The target was a STAS/SEC14 domain-containing protein from Arthrobacter.

Target sequence: MSQIVLGSPAPLRSCPAASTVFPALPAPPCRFCSGSFCVRVEPRLLSLWWATGSVLGLADLAGAAEVIRDVSDGYRLPLVVHLQGMVGIAAAARTLILESSLSSRIAYVGTGPVDQVIAAFLDQGLSETRYFECPRAAQEWALGGRDG

Starting minibinder sequence: SEEEKEFKKEQKEMLKIIDESEREGIVSKKTAKSQRRKIKKATPESIVAFLKRHADDPFARKALEIVQQGPSAKELLLILFNIIWLFPDEDINQ

In silico complex, binder last:
Amino acid sequence: MSQIVLGSPAPLRSCPAASTVFPALPAPPCRFCSGSFCVRVEPRLLSLWWATGSVLGLADLAGAAEVIRDVSDGYRLPLVVHLQGMVGIAAAARTLILESSLSSRIAYVGTGPVDQVIAAFLDQGLSETRYFECPRAAQEWALGGRDG
Amino acid sequence: SEEEKEFKKEQKEMLKIIDESEREGIVSKKTAKSQRRKIKKATPESIVAFLKRHADDPFARKALEIVQQGPSAKELLLILFNIIWLFPDEDINQ
């Protein structure tokens, strides 16, 4: 008789989510984590963190899209995407984001004017998007909070 | 001037980031060459002039609004880095 225990804790590596400025609670394990990005499943939404100081390339974006598609199980869940002082987005990656319909709403959480410009570059896609500097406000909006 | 020194320092840092991105395969050799050329030619004045020339584009207009808040040399160059893919055939110093 053998029993498989799911949800065993994976040791945290250099996880982009662990570098957030204000971790309010102990970080739950990421559903996926690499040196480039992390995806965390939250109640009724997905959170994604890009590595601080990163240039977002097509390979990393395609990887993130695969993780999102896998954990969403056919649903278009809202996303909270943490930019965390990104350096830039490669043109092919931007094109893929704009053509993507994986999410109904994307809240971009940034830390300043460069992140705000990056979020504006992504505002022409198929998803409703909004820029925030407060992660809590971003989550509330993504879950269907009031527009105004 | 101190401002010119700071801008040149940040240009060198951006060029290193471009070199690393090419080495890691994030951007192609052709793209990296184009990015380096545009970053090397940039000045604070030419970045603002470039944005004003394209103010009918919503992304360039948003970036112009942000640069009017007095960004650092690093922020100016990062903004340029993210915009140059929208205008691949434009020379920053026209």
């Amino acid at each position: 008789m053998s029993q498989i225990v799911l949800g065993s804790p994976a040791p945290l590596r250099s996880c982009p989510a662990a570098s957030t400025v204000f971790p309010a609670l102990p970080a739950p394990p990421c559903r996926f984590c690499s040196g480039s990005f992390c995806v965390r499943v939250e109640p009724r939404l997905l959170s994604l963190w890009w590595a601080t100081g990163s240039v977002l390339g097509l390979a990393d974006l395609a990887g993130a899209a695969e993780v999102i598609r896998d954990v969403s199980d056919g649903y278009r869940l809202p996303l909270v995407v943490h930019l965390q002082g990104m350096v830039g987005i490669a043109a092919a990656a931007r094109t893929l984001i704009l053509e993507s319909s994986l999410s109904s709403r994307i809240a971009y959480v940034g830390t300043g004017p460069v992140d705000q410009v990056i979020a504006a570059f992504l505002d022409q896609g198929l998803s409703e998007t909004r820029y925030f500097e407060c992660p809590r406000a971003a989550q509330e909006w993504a879950l269907g909070g009031r527009d105004g | 001037s101190e401002e010119e020194k700071e801008f040149k320092k940040e240009q060198k840092e951006m060029l290193k980031i471009i070199d690393e991105s090419e080495r890691e395969g994030i951007v192609s050799k052709k793209t990296a060459k184009s990015q380096r050329r545009k970053i090397k030619k940039a000045t604070p004045e030419s970045i603002v002039a470039f944005l004003k020339r394209h103010a009918d584009d919503p992304f360039a207009r948003k970036a112009l609004e942000i640069v009017q808040q007095g960004p650092s040399a690093k922020e100016l160059l990062l903004i340029l880095f993210n915009i140059i893919w929208l205008f691949p055939d434009e020379d920053i110093n026209q």

All structures and binding outcomes described here were computed, not measured.

The first variant changed the binder's asparagine 82 to tyrosine. In helix 5, Asn82 had hydrogen-bonded to the backbone of target Val87 and Ile89 and rested against Ile118. With this replacement, the binder was predicted to hold the target less tightly than the starting design, which remained the current lead. No reliable binding pose emerged, probably because a bulky ring could not reproduce the amide's hydrogen bonds.

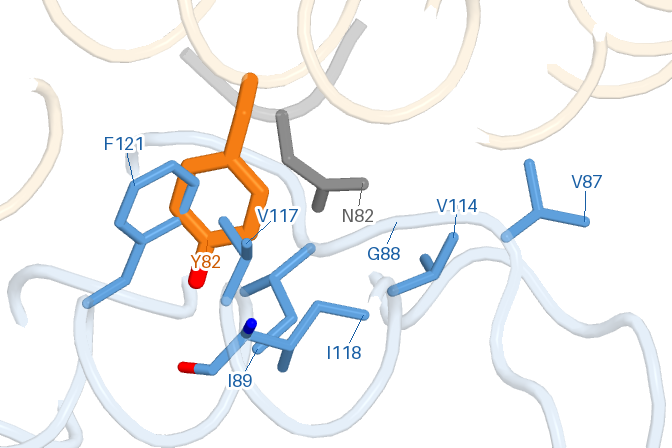
Asparagine 82 to tyrosine, overlaid on the earlier pose, with the old side chain gray, the new one orange, and target residues including Val87, Ile89 and Ile118 blue. Each close-up shows one of several predicted models, with close polar atoms joined by dashes; the discussion ignores those that don't recur across predictions.

The same backbone-bonding position was changed from asparagine 82 to serine. In this variant, predicted recognition of the target was poorer than in the current lead. The binder could not be placed with confidence. Serine is polar but was probably too short, suggesting that the site needed asparagine's reach as well as its polarity.

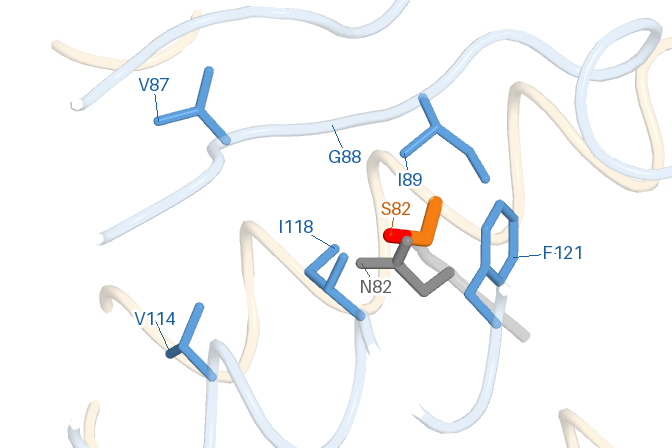
Asparagine 82 to serine, near target Val87, Ile89 and Ile118.

Earlier in helix 5, glutamate 75 to lysine reversed the charge of a binder residue lying against target Pro113 and Val114. The replacement was predicted to weaken binding greatly. It left no dependable pose. Those target residues sit near the start of a helix, where negative charge is often favorable, which may explain the preference for glutamate.

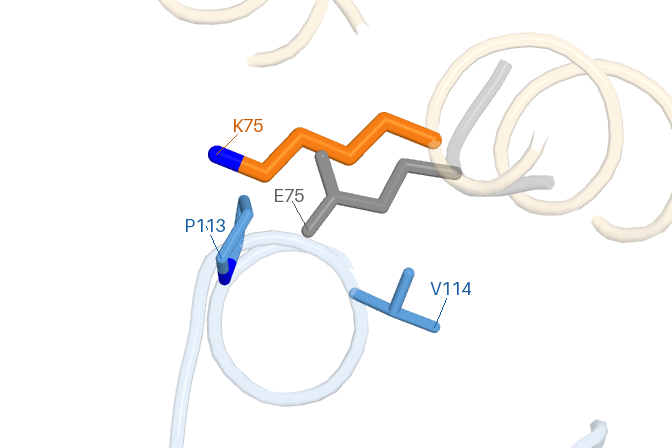
Glutamate 75 to lysine, overlaid on the earlier pose beside target Pro113 and Val114.

Phenylalanine 81 to leucine removed a helix 5 ring that had covered target Val55, Val87 and Gly88. With leucine, the modelled binder appeared to bind about as tightly, and the current lead was kept. Leu81 only grazed Val87, while binder Ile79 gained contact with target Val114, perhaps offsetting the lost packing.

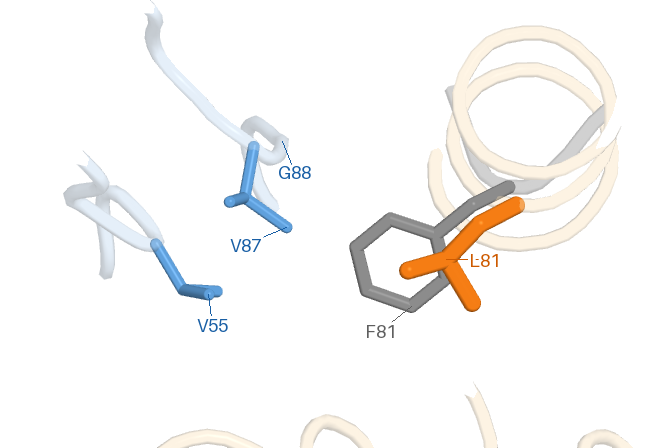
Phenylalanine 81 to leucine, with target Val55, Val87 and Gly88.

In binder helix 1, serine 21 to leucine enlarged a residue that had only brushed target Val55. Computed recognition was far poorer than in the current lead. The variant had no trustworthy pose, so its contacts offered no explanation; the larger side chain may have been hard to accommodate in this particular design.

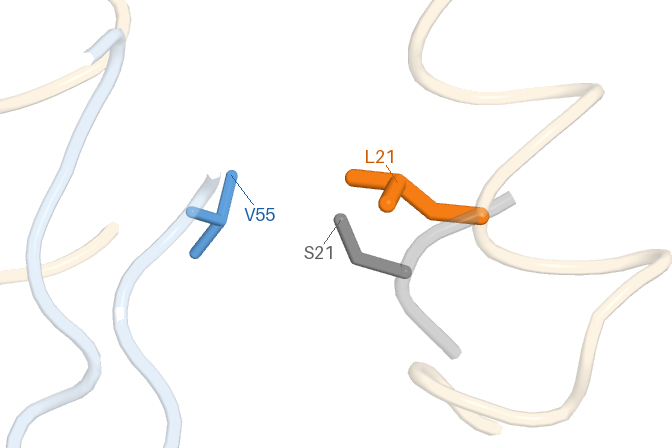
Serine 21 to leucine, beside target Val55.

Phenylalanine 81 to serine put a small polar group where the binder's ring had met target Val55, Val87 and Gly88. This was predicted to weaken binding, and no clear bound arrangement was found. Since leucine had been tolerated, the position probably needed some hydrophobic bulk, though not necessarily a ring.

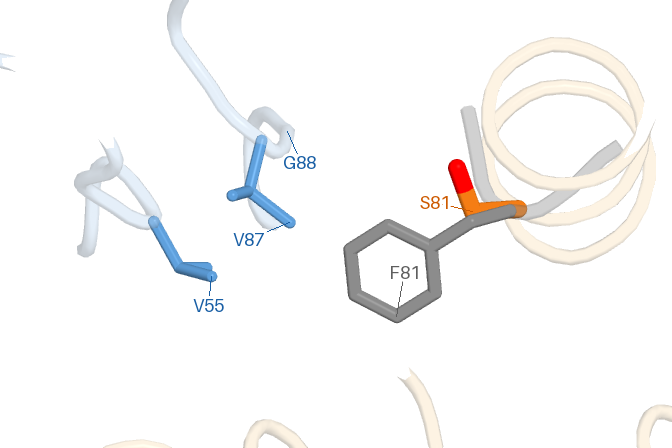
Phenylalanine 81 to serine, overlaid on the earlier pose with target Val55, Val87 and Gly88.

One variant combined isoleucine 17 to lysine with tryptophan 85 to asparagine. The binder's Ile17, in helix 1, had touched target Val87, and its Trp85, in helix 5, had lain across target Ile89, Ala90 and Ala91. With both replacements, the binder was expected to bind less tightly. Its placement was uncertain. Lost hydrophobic packing was a plausible cause, but this variant could not separate the two effects.

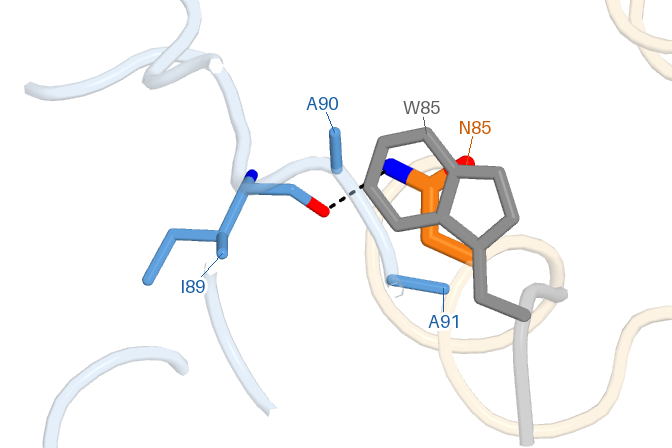
Tryptophan 85 to asparagine, with target Ile89, Ala90 and Ala91.

Alanine 63 to glutamate altered a binder residue in helix 4 that had made only faint contact with target Val117. Predicted recognition fell far below that of the current lead. No convincing pose remained, possibly because a longer, charged side chain had been forced against a nonpolar face of the target helix.

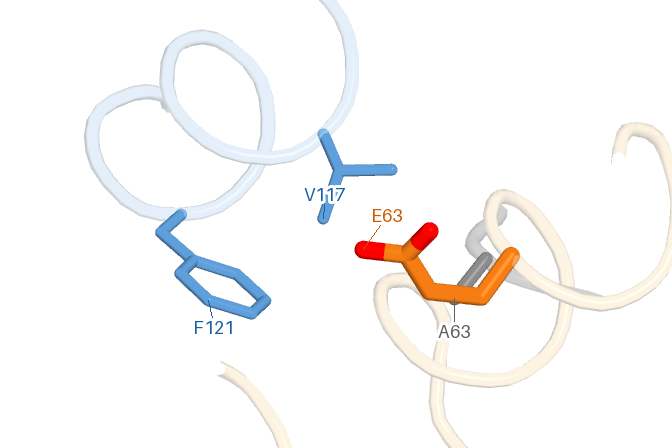
Alanine 63 to glutamate, overlaid on the earlier pose near target Val117 and Phe121.

Glutamate 75 to lysine was then paired with leucine 78 to phenylalanine, both in binder helix 5. Glu75 had contacted target Pro113 and Val114, and Leu78 had bridged target Val87 and Val114. The pair was predicted to weaken binding greatly, and gave no reliable pose. The lysine alone had already caused a large loss, so little could be inferred about the phenylalanine.

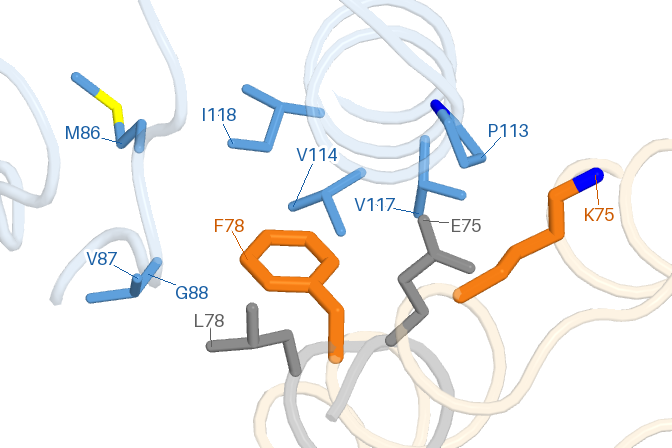
Leucine 78 to phenylalanine and glutamate 75 to lysine, near target Val87, Pro113 and Val114.

Another helix 5 pair was leucine 78 to glutamate and leucine 86 to histidine. Leu78 had sat against target Val87 and Val114, and Leu86 against target Phe121. With these replacements, the binder was predicted to bind far more tightly, and it became the current lead. Glu78 and His86 kept the same partners. Binder Met14, Ile79 and Trp85 gained contacts with target Val87, Val114 and Phe121, respectively, while binder Asn82 lost its hydrogen bond to target Ile89. The binder may have settled into broader packing, but neither replacement could be credited alone.

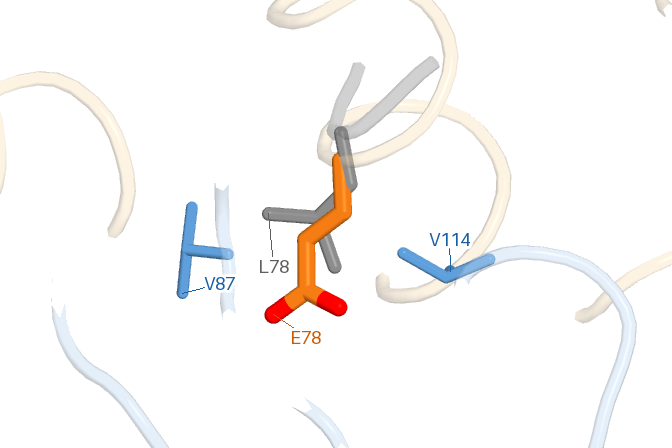
Leucine 78 to glutamate, with target Val87 and Val114.

On that background, isoleucine 66 to leucine accompanied tryptophan 85 to tyrosine. Ile66, in binder helix 4, had fitted against target Pro113, Gln116 and Val117, while Trp85 had touched target Ile89, Ala90, Ala91 and Phe121. In this variant, modelled recognition was far poorer than in the current lead. No pose could be trusted. Both replacements preserved the general chemistry, so altered shape at either site may have been responsible.

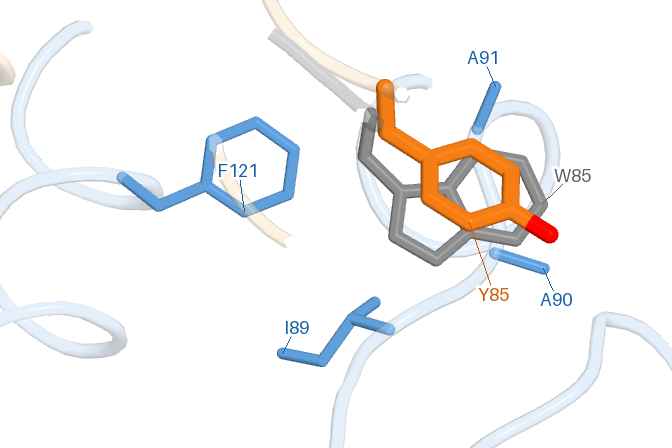
Tryptophan 85 to tyrosine, overlaid on the earlier pose with target Ile89, Ala90, Ala91 and Phe121.

Tryptophan 85 to glutamine exchanged that same binder ring, spanning target Ile89 to Ala91 and Phe121, for a flexible amide. It was predicted to strengthen binding and was carried forward. Gln85 hydrogen-bonded to the backbone of target Ala91 and still touched Phe121. Binder Asn82 regained its bond to the target's Ile89 backbone, although binder Phe81 lost contact with target Val87. This stretch of target backbone seemed to favor a polar partner long enough to reach it.

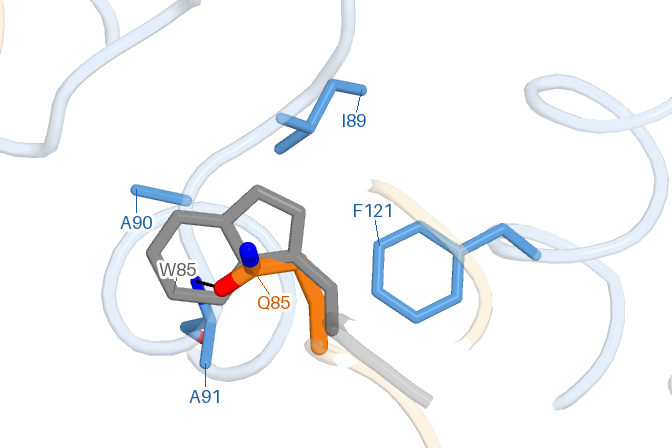
Tryptophan 85 to glutamine, with target Ile89, Ala90, Ala91 and Phe121.

Serine 21 to leucine was repeated in the current lead, where the binder's serine again just skimmed target Val55. With leucine, the modelled binder appeared to bind about as tightly, and the replacement was not kept. Leu21 packed against Val55, but binder Ile17 lost target Val87 and binder Ile26 lost target Gly57, so gain and loss may have cancelled. The contrast with its earlier large penalty suggested that the effect depended on the rest of the binder.

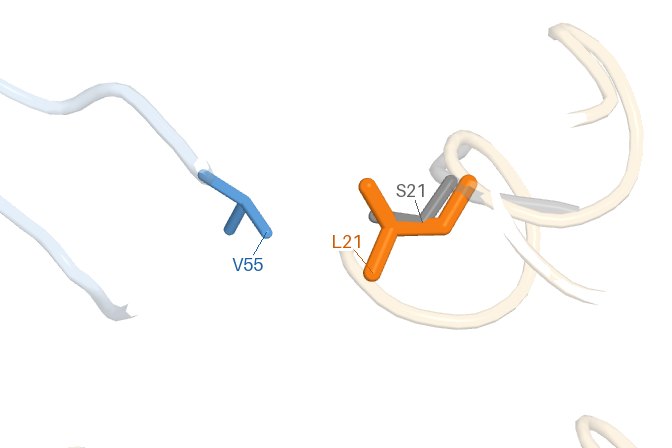
Serine 21 to leucine, next to target Val55.

Isoleucine 17 to lysine was made alone, at the helix 1 position resting on target Val87. Predicted recognition was poorer than in the current lead. Lys17 still reached Val87, so no lost contact explained the result, though a flexible, charged chain probably suited the valine less well than a branched hydrocarbon.

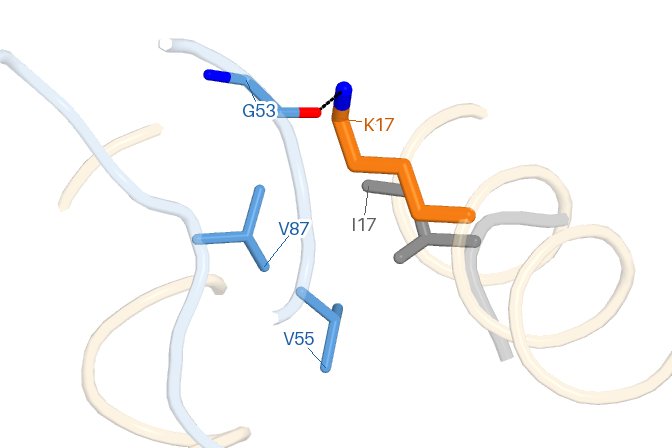
Isoleucine 17 to lysine, with target Gly53, Val55 and Val87.

Threonine 31 to glutamate changed a residue in binder helix 2 that had no consistent contact with the target. It was predicted to strengthen binding, and the variant became the current lead. Glu31 made no lasting contact either. Elsewhere, binder Phe81 recovered target Val87, binder Asn82 gained a hydrogen bond to target Arg94, and binder Gln85 traded target Phe121 for Ile89. An indirect effect through charge or helix positioning was possible, but the contacts did not establish one.

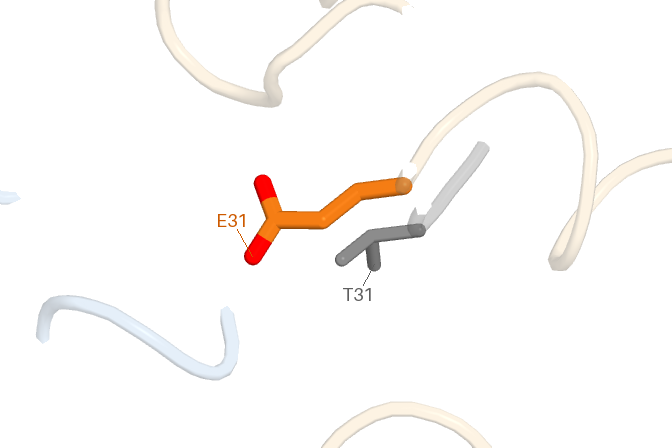
Threonine 31 to glutamate, with no target residue near enough to be drawn.

Lysine 62 to tyrosine was combined with glutamate 75 to lysine. Lys62, in binder helix 4, had leaned on target Ala120, and Glu75 on target Pro113 and Val114. With both, the binder was predicted to bind far less tightly, and the current lead stood. No credible pose was obtained. Every variant carrying Lys75 had suffered a large loss, so the charge reversal may have been sufficient, leaving the tyrosine's effect unknown.

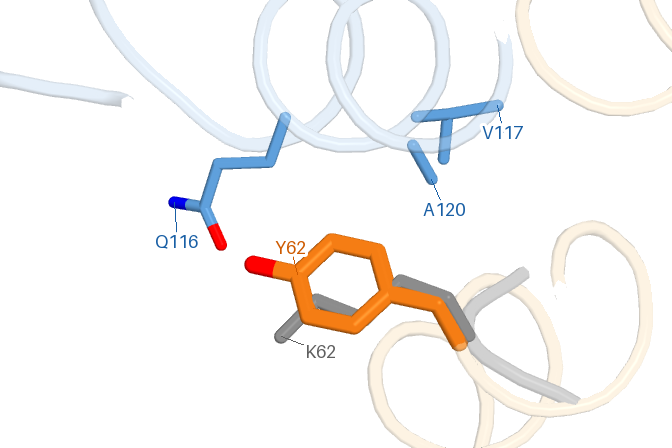
Lysine 62 to tyrosine, overlaid on the earlier pose with target Gln116, Val117 and Ala120.

The best design overall carried threonine 31 to glutamate, leucine 78 to glutamate, tryptophan 85 to glutamine and leucine 86 to histidine. It was predicted to bind far better than the start, with a confidently modelled interface.

Final binder sequence: SEEEKEFKKEQKEMLKIIDESEREGIVSKKEAKSQRRKIKKATPESIVAFLKRHADDPFARKALEIVQQGPSAKELLEILFNIIQHFPDEDINQ

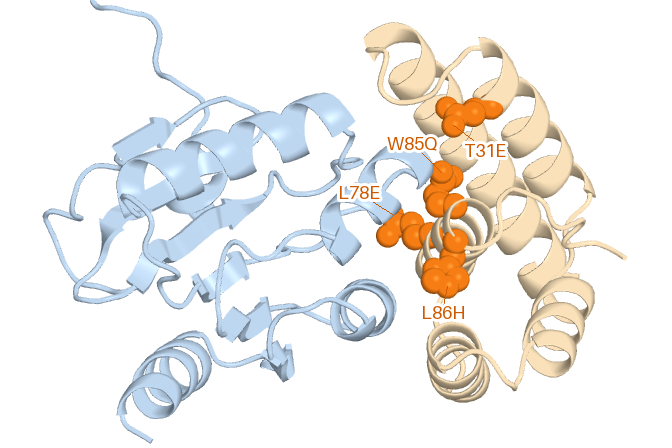
The final complex, with the target pale blue, the binder pale orange, and side chains that differ from the start as orange spheres.

The predictions favored a binder whose helix 5 combined hydrogen bonding with nonpolar packing. Its amides read the target backbone, Asn82 at Val87 and Ile89, and Gln85 at Ala91. In the final model, binder Asn82 and His86 also hydrogen-bonded to target Arg94. Binder position 81 suited phenylalanine or leucine, and position 75 favored glutamate over lysine. The binder's Glu78 and His86 were supported only as a pair, and its Glu31 apparently helped from outside the interface. Around this core, binder Ile17 and Ile26 covered target Val87 and Val55, while binder Phe59, Lys62, Ala63, Ile66 and Ile79 lined the target helix from Pro113 to Phe121.

On the binder, the predictions argued against lysine at 75 or 17, glutamate at 63, serine at 81, and tyrosine or serine at 82. They also disfavored leucine at 66 combined with tyrosine at 85, while leucine at 21 was neutral at best.